Computed binding of an 80-residue minibinder to a bacterial DUF4253 protein

A tryptophan is the most distinctive residue of the site described here. It sits in a loop of the target, followed by a glycine and a phenylalanine, so two large aromatic side chains lie close together on a surface that is otherwise rich in acidic groups. The target is a DUF4253 domain-containing protein from Bacteria, and the binder is a minibinder of three helices. Every structure and every outcome below was computed; none was measured in an assay.

Target sequence: MITHDEVMVRSAAADGAYPLLTLDEFFDGNEQEESLAPNQWGFGRPPLAEIVGRLRELERDGAVAWVRVQLHEETFEDSVEDVLAEGIAVCTTLDERVVDERLDAEELQYDGAFAGLVYDEEAFADVLAVPDGYRVLSIVWD

Starting binder sequence: SMRIVRELFKEYYAKFKEGKVKDPEYFEKLIEEFQKVRLEYKAVRLKFIGKKISKEEYEREAKIIIKELLEVLKEMEKRL

Predicted starting complex, target first:
């Protein structure tokens, strides 16, 4: 799992913009089960290992160009030392309905797939190119 | 901030589960009210993510709802 210090270094290098993390950077070695969707406590979200397993399967689909973790703005608040995420960005040609079916939205307990990033694109660092015919969808649990 | 709300609720809910609260039947009603108001916050957040309201409108509405959540938490605190 990426450290909070490294996240802050990347943000500072990008004039305060929020870095987009890879699945490995956020999920690998992450034992903080509430670090994804910290405001969804009590809604029965499955374990991080199940979530990332389905996200990696989606990332391997030929219709998916890339997948990135969108950080929760609380990560950047004073006195916070946790790396917190609220959503997953998926660059794909797939329809929202197909993405929901592939991930099993009812089981993962997210609120659907939304067009674009959670914040305006200018708020993020490391935004990847969107190939012709692709679009970005956000999977959000907040 | 929702972080403060979340941290307080977790603490108070843990005490409820341990049987360490006064008037547990009323405390449970406060938990239900908290969850009802939290769903209002979630609805406003989803409108913002769905581009149905501006950032400024989201921030204003979220602040009001967070204040309501803190008021319910104060009532829980009185019964710890």
């Amino acid at each position: 799992m990426i450290t909070h210090d490294e996240v802050m270094v990347r943000s500072a290098a990008a004039d305060g913009a929020y870095p987009l993390l890879t699945l490995d950077e956020f999920f690998d070695g992450n034992e903080q089960e509430e670090s994804l969707a910290p405001n969804q406590w009590g809604f029965g979200r499955p374990p991080l290992a199940e979530i990332v397993g389905r996200l990696r399967e989606l990332e391997r689909d030929g219709a998916v160009a890339w997948v990135r973790v969108q950080l929760h703005e609380e990560t950047f608040e004073d006195s916070v030392e946790d790396v917190l995420a609220e959503g997953i960005a998926v660059c794909t040609t797939l329809d929202e309905r197909v993405v929901d079916e592939r991930l099993d939205a009812e089981e993962l307990q997210y609120d659907g797939a939304f067009a674009g990033l959670v914040y305006d694109e200018e708020a993020f660092a490391d935004v990847l190119a969107v190939p012709d015919g692709y679009r970005v969808l956000s999977i959000v649990w907040d | 901030s929702m972080r403060i709300v979340r941290e307080l609720f977790k603490e108070y809910y843990a005490k409820f589960k341990e049987g360490k609260v006064k008037d547990p039947e009323y405390f449970e009603k406060l938990i239900e009210e908290f969850q009802k108001v939290r769903l209002e916050y979630k609805a406003v957040r989803l409108k913002f993510i769905g581009k149905k309201i501006s950032k400024e409108e989201y921030e204003r509405e979220a602040k009001i709802i967070i204040k309501e959540l803190l008021e319910v938490l104060k009532e829980m605190e009185k019964r710890l």

The tryptophan is target Trp41 and the phenylalanine is target Phe43. Around them lie target Pro38, Asn39 and Gln40, the acidic residues Glu34, Glu73, Glu74, Glu86, Asp111, Asp120 and Asp142, and a loop running from Leu117 to Asp120. In the starting model, helix 1 of the binder placed Arg6 and Phe9 against target Trp41, with Arg6 also paired with target Glu74 and Lys10 with target Glu34. Helix 2 carried Arg38, Leu39, Lys42, Arg45, Leu46, Phe48 and Ile49 across the phenylalanine, the acidic residues and the neighbouring hydrophobic patch. Lys51, in the loop after helix 2, reached the target backbone at Leu117. Each variant below is compared with the parent sequence, meaning the best design up to that point.

The first variant combined M2R, near the start of helix 1, with K51R, in the loop between helices 2 and 3. It was predicted to bind better than the parent sequence and became the new parent. Met2 had only rested against target Asn39; Arg2 kept that contact and added a salt bridge with target Asp142. Lys51 had bonded to the backbone of target Leu117, whereas Arg51 bonded to the backbone of target Val118 and Tyr119 and formed a salt bridge with Asp120. Arginine can engage more partners at once than lysine, which may have helped at position 51, but the two substitutions were not separated.

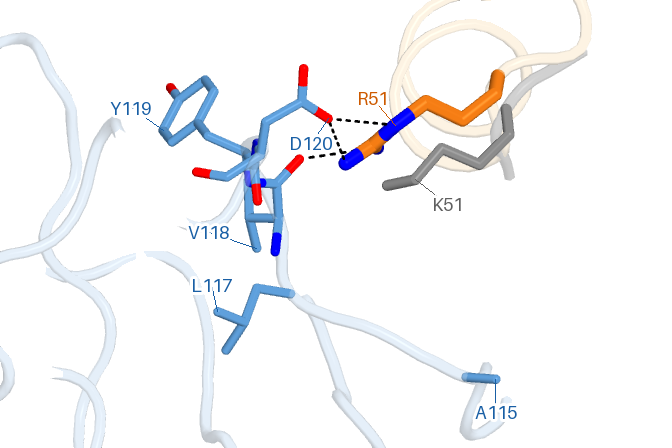
The K51R substitution, with the old side chain in gray, the new one in orange, and the target's Leu117, Val118, Tyr119 and Asp120 in blue. Throughout, dashed lines are the polar contacts of just the one model drawn; the text counts only contacts that most of the models share.

The next variant carried one substitution, K55R, in helix 3. The modelled interaction got stronger, and Arg55 was carried forward. Lys55 had made no lasting contact with the target, while Arg55 formed a salt bridge with target Glu73. Since both residues are positively charged, the gain probably reflects the larger, further-reaching charged group of arginine.

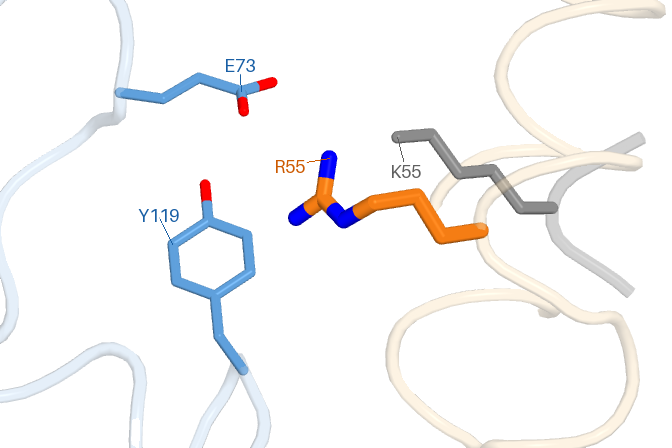
The K55R substitution beside target Glu73 and Tyr119.

Then R2M and R51K were made together, returning both positions to their starting residues while Arg55 stayed. This variant ranked worse, and the parent sequence was kept. Met2 made only a marginal contact with target Asn39 and had no charge to pair with Asp142. Lys51 held on to the backbone of target Leu117 but lost the bonds at Val118 and Tyr119 and the salt bridge with Asp120. The loss of these polar contacts is a likely reason, though the share owed to each position remained open.

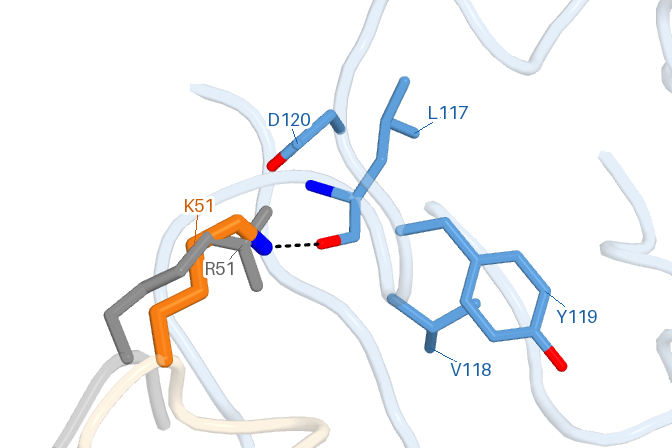
The R51K substitution beside target Leu117, Val118, Tyr119 and Asp120.

In helix 2, K42Y was paired with F48M. The variant was predicted to bind far worse and was not carried forward. Lys42 had formed a salt bridge with target Asp111 and a hydrogen bond to the backbone of Asp142. Tyr42 bonded instead to the backbone of target Val140 and lay against Trp141 and Asp142, leaving Asp111 without its partner. Met48 still covered target Tyr119, as Phe48 had. The lost link to Asp111 may have contributed, but the pair was not separated.

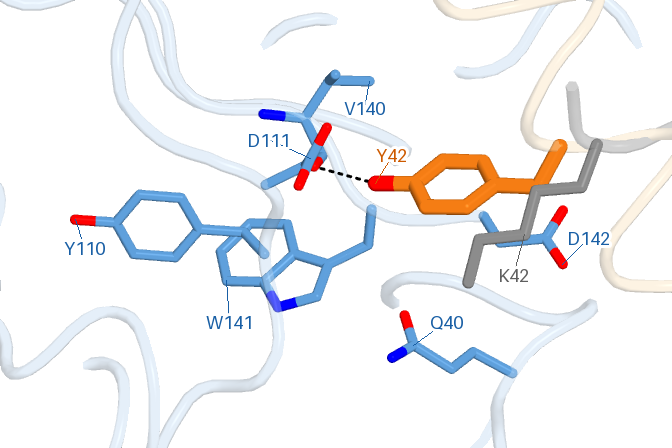
The K42Y substitution beside target Asp111, Val140, Trp141 and Asp142.

Four substitutions in helix 2 came next: F34Y, Q35N, K36V and K42W. Together they gave a modelled interaction stronger than that of the parent sequence, and all four were carried forward. Tyr34 and Asn35 both lay against target Phe43, where Phe34 had only brushed Trp41 and Gln35 had made no steady contact. Position 36 touched nothing before or after. Trp42 replaced the lysine's salt bridge with a hydrogen bond to target Asp111 and covered Val140, Trp141 and Asp142. A broad aromatic surface that still engages Asp111 plausibly suits this spot, but no single substitution can be credited.

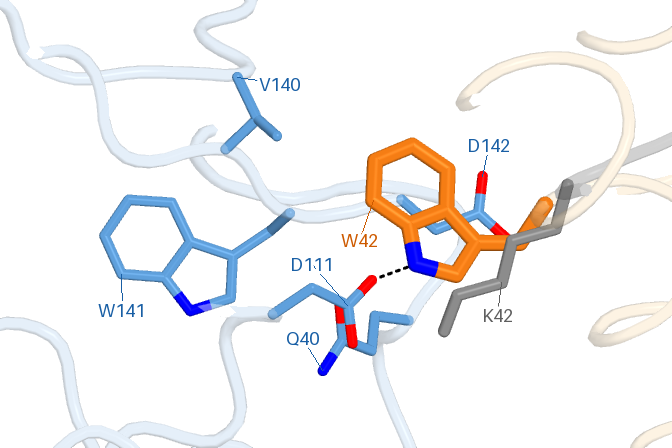
The K42W substitution beside target Asp111, Val140, Trp141 and Asp142.

R2Q was then tried alone in helix 1. It ranked far worse, so Arg2 stayed. In the current parent, Arg2 rested on target Asn39 and no longer paired with Asp142; with Gln2, the model did not settle on a reliable placement of the binder. Losing a positive charge near acidic residues may matter, yet the single contact recorded for Arg2 does not explain so large a drop.

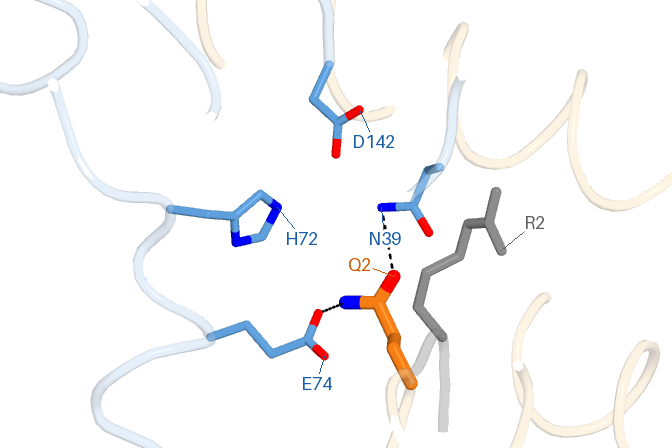
The R2Q substitution beside target Asn39, His72, Glu74 and Asp142.

Two positions in helix 3 were changed together, Y58W and I64P. The predicted binding was essentially unchanged, and the parent sequence was retained. Neither original residue had touched the target steadily. Trp58 grazed target Glu73, and Pro64 touched nothing, which fits the flat result.

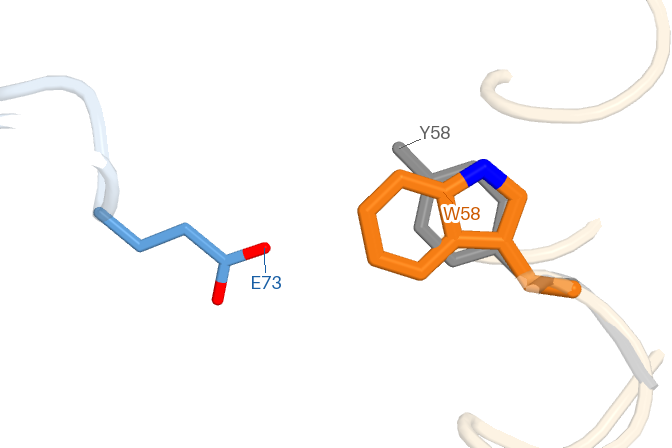
The Y58W substitution beside target Glu73.

The following variant joined I31Y, Y34V, N35V and I49F, all in helix 2. It was predicted to bind far worse and was set aside. In the parent, Ile31, Tyr34 and Asn35 all lay against target Phe43, and Ile49 filled a hydrophobic area at target Phe114 and Val118. No dependable pose came out for the variant, so its new contacts cannot be read. The changes in size and polarity may have spoiled the fit, but which one did so is unknown.

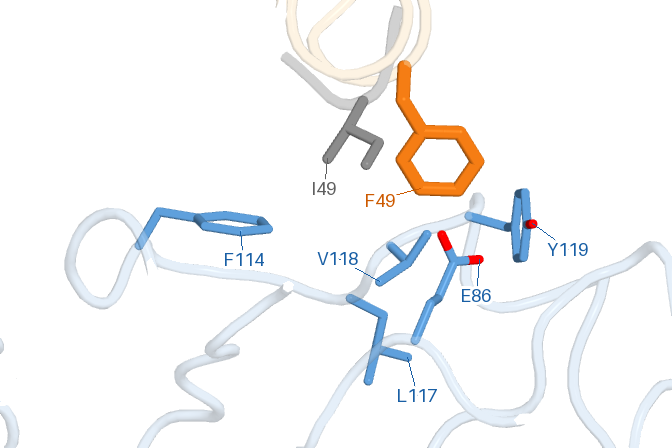
The I49F substitution, with the variant laid onto the earlier design's pose, beside target Glu86, Phe114, Leu117, Val118 and Tyr119.

A14T in helix 1 and Y26R in helix 2 were made together. The variant ranked level with the parent sequence, which remained in place. Ala14 had no steady contact with the target, and Thr14 only skimmed target Trp41. Position 26 was clear of the target with either residue. With so little altered at the interface, little change would be expected.

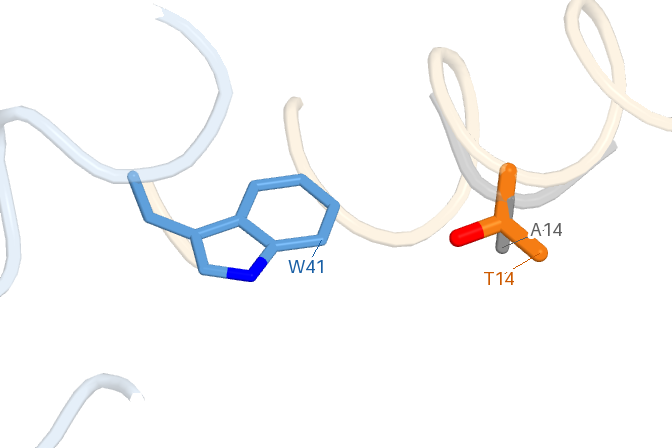
The A14T substitution beside target Trp41.

L46P was a single substitution within helix 2. The modelled interaction became far weaker, and Leu46 was kept. Leu46 itself made only slight contact with target Asp111 and Val140, so lost packing is a poor explanation. Proline tends to break a helix, and a disturbed helix 2 would displace many contacting residues at once; this is the likelier cause, although the model gave no trustworthy arrangement to confirm it.

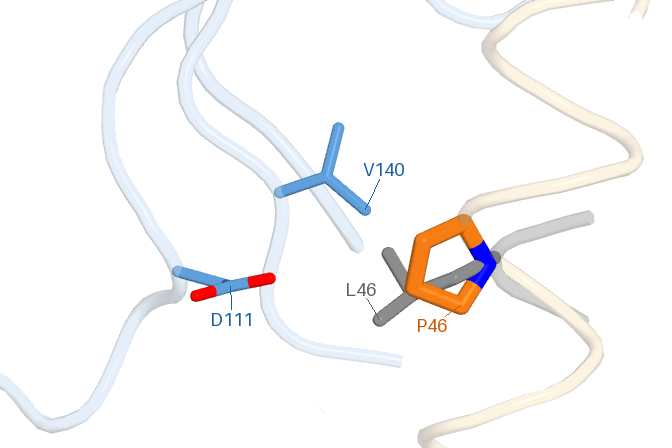
The L46P substitution beside target Asp111 and Val140.

R6K in helix 1 and R38K in helix 2 then exchanged two arginines for lysines. The pair was predicted to bind far worse, and both arginines stayed. Arg6 had covered target Pro38 and Asn39, bonded to Asn39 and paired with Glu74. Arg38 had lain on target Gln40 and Phe43 and paired with Asp142. Positive charge was preserved, but the binding pose was not. Lysine's smaller charged group may be unable to serve so many partners, though the two positions were not tested apart.

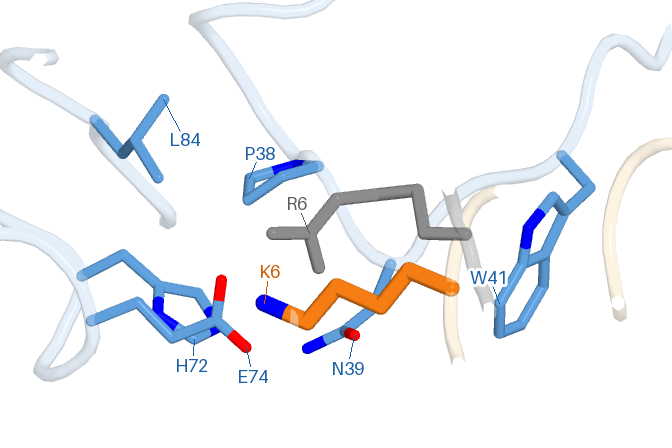
The R6K substitution beside target Pro38, Asn39, Trp41, His72, Glu74 and Leu84.

R2M, W42K, R51K and R55K together restored the starting residues at four positions. The variant ranked far worse than the parent sequence and was not adopted. Met2 still rested on target Asn39. Lys42 regained a salt bridge with Asp111 but gave up contact with Val140 and the packing on Trp141. Lys51 kept its salt bridge with Asp120 but lost its backbone bonds, and Lys55 lost Glu73. The combined loss of aromatic surface and arginine contacts is a reasonable explanation, without a way to divide it.

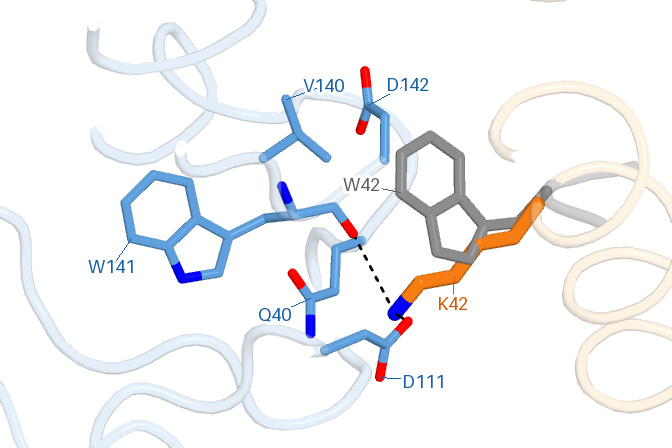
The W42K substitution beside target Gln40, Asp111, Val140, Trp141 and Asp142.

A62S changed one small residue in helix 3. Predicted binding stayed about the same, and the parent sequence stood. Neither alanine nor serine touched the target, so the interface offered no reason for a shift.

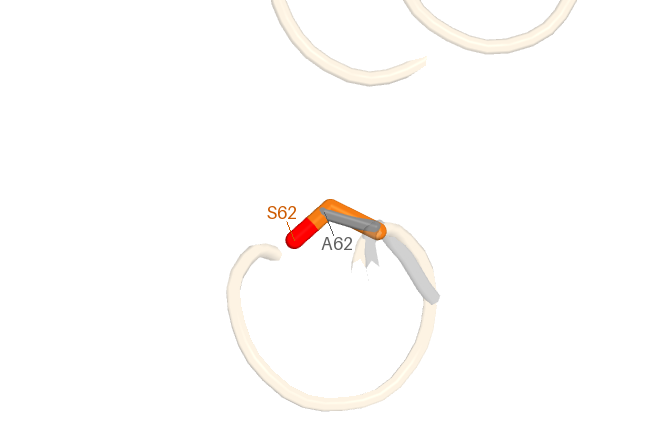
The A62S substitution, with no target residue close enough to be drawn.

R45L in helix 2 was combined with R51G in the following loop. The modelled interaction got far weaker, and neither change was kept. Arg45 had formed salt bridges with target Glu73 and Glu86 and a hydrogen bond to Tyr119, while Arg51 had held the backbone from Leu117 to Tyr119 and paired with Asp120. Leucine and glycine cannot replace those charges. That probably explains why the computed pose fell apart, but not which position mattered more.

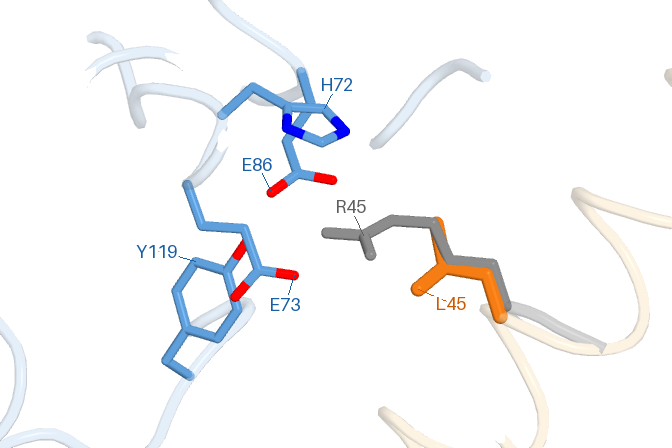
The R45L substitution, with the variant laid onto the earlier design's pose, beside target His72, Glu73, Glu86 and Tyr119.

Y13E, in helix 1, was tested by itself. It was predicted to bind far worse, and Tyr13 was retained. Tyr13 had lain against target Trp41; with Glu13, no convincing pose was found. Glutamate offers no aromatic ring for the tryptophan and adds negative charge to an acidic site, either of which could account for the loss.

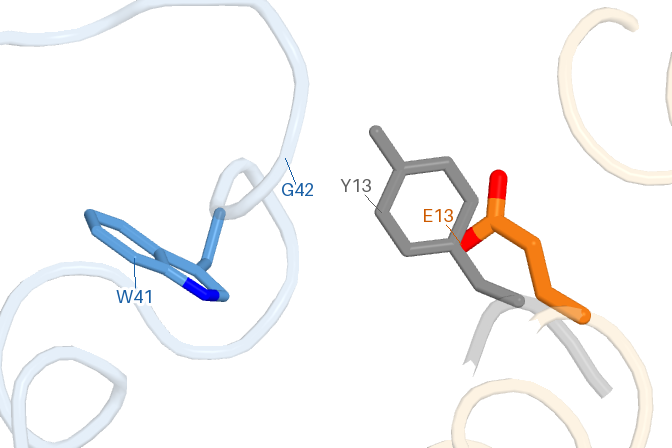
The Y13E substitution beside target Trp41 and Gly42.

Four helix 1 residues were then replaced at once: R6T, F9L, K10I and Y13E. This variant also ranked far worse, leaving the parent sequence unchanged. The originals had together covered target Trp41 and Phe43 and paired with Glu34 and Glu74. Because Y13E alone had already produced a large loss, the other three cannot be judged here, although removing two positive charges and an aromatic ring would not be expected to help.

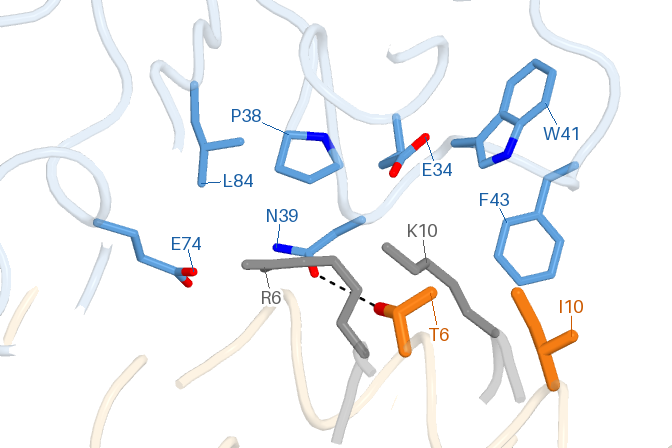
The R6T and K10I substitutions beside target Glu34, Pro38, Asn39, Trp41, Phe43, Glu74 and Leu84.

R3W and Y13K in helix 1 were joined with R38K in helix 2 and R55K in helix 3. The prediction was far worse binding, and none was carried forward. Arg3 had rested on target Val80, Tyr13 on Trp41, Arg38 on Gln40 and Phe43, and Arg55 had paired with Glu73. The model again lacked a secure pose. Losing the aromatic ring at position 13 may have contributed, but the effects remained entangled.

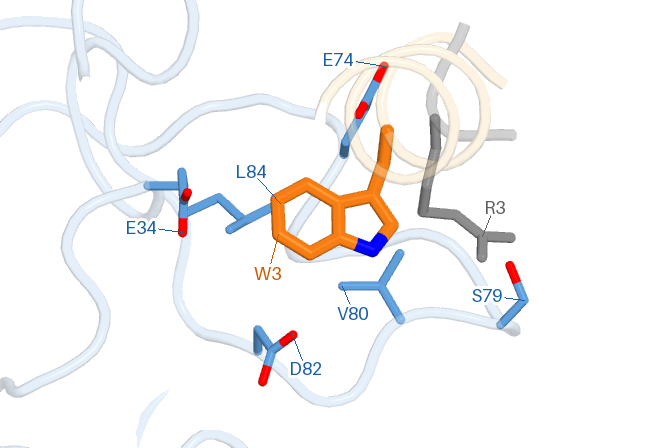
The R3W substitution beside target Glu34, Glu74, Ser79, Val80, Asp82 and Leu84.

E56A and K74E, both in helix 3, were combined next. The variant was predicted to bind about as well as the parent sequence, which was kept. Neither position touched the target before or after, so even a reversal of charge at position 74 left the interface as it was.

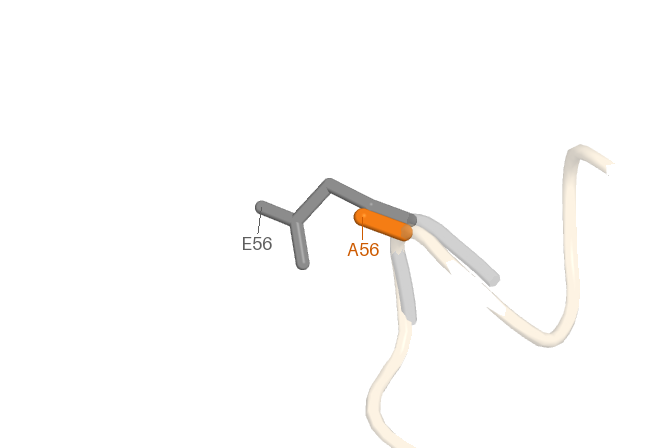
The E56A substitution, with no target residue close enough to be drawn.

Finally, I64P was made alone in helix 3. It ranked about equal to the parent sequence, and Ile64 stayed. The position remained out of reach of the target, and any local effect of proline on the helix did not carry through to the prediction.

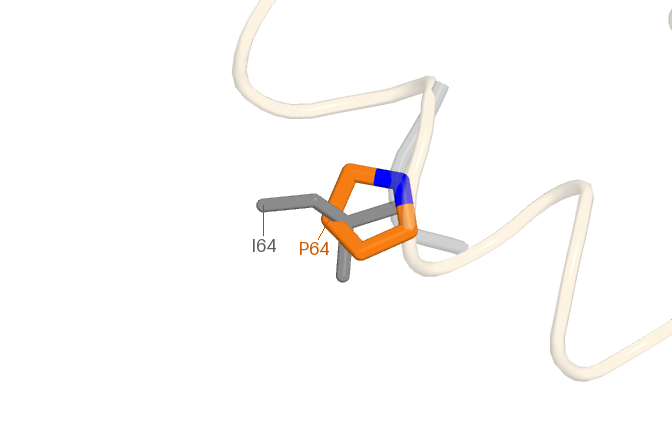
The I64P substitution, with no target residue close enough to be drawn.

The best design overall was therefore the parent sequence that combined M2R, K51R, K55R, F34Y, Q35N, K36V and K42W. It ranked far better than the starting design, with a confidently predicted interface.

Final binder sequence: SRRIVRELFKEYYAKFKEGKVKDPEYFEKLIEEYNVVRLEYWAVRLKFIGRKISREEYEREAKIIIKELLEVLKEMEKRL

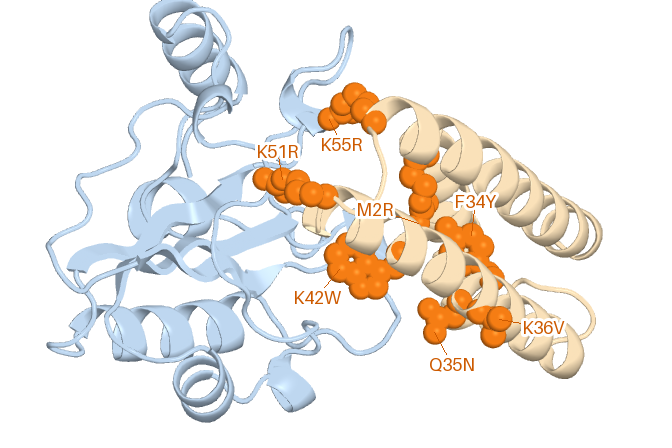
The whole final complex, with the target in pale blue, the binder in pale orange, and the side chains that differ from the start shown as orange spheres.

The predictions favor a binder that covers the target's aromatic pair and answers the acidic residues around it. On helix 1, Tyr13 had the clearest support: an aromatic ring suited target Trp41, and glutamate there was strongly disfavored. Phe9 covered the same region but was never tested alone. Arg2 was also favored, since glutamine alone brought a large predicted loss, although its contacts do not fully say why. Arginines at positions 6 and 38 appear preferable to lysines, with the caution that they were changed together.

On helix 2, the predictions favor Tyr34 and Asn35 beside target Phe43, and Trp42 over target Val140, Trp141 and Asp142 with a link to Asp111, but only as part of a group. Arg45 appears useful for target Glu73 and Glu86, again without an isolated test. Proline at position 46 is best avoided. At position 51, arginine suited the target's backbone and Asp120 better than lysine in the model, though always alongside other changes. At position 55, arginine was favored over lysine by a direct comparison, through target Glu73.

Positions 62 and 64 tolerated the single substitutions tried, and the paired changes at 14 and 26, 58 and 64, and 56 and 74 were also neutral. These places, largely away from the target, offer little predicted gain in binding. The effort is better spent on well-placed arginines and aromatic rings at the interface, while avoiding added negative charge against target Trp41 and breaks in the helix that carries so many of the contacts.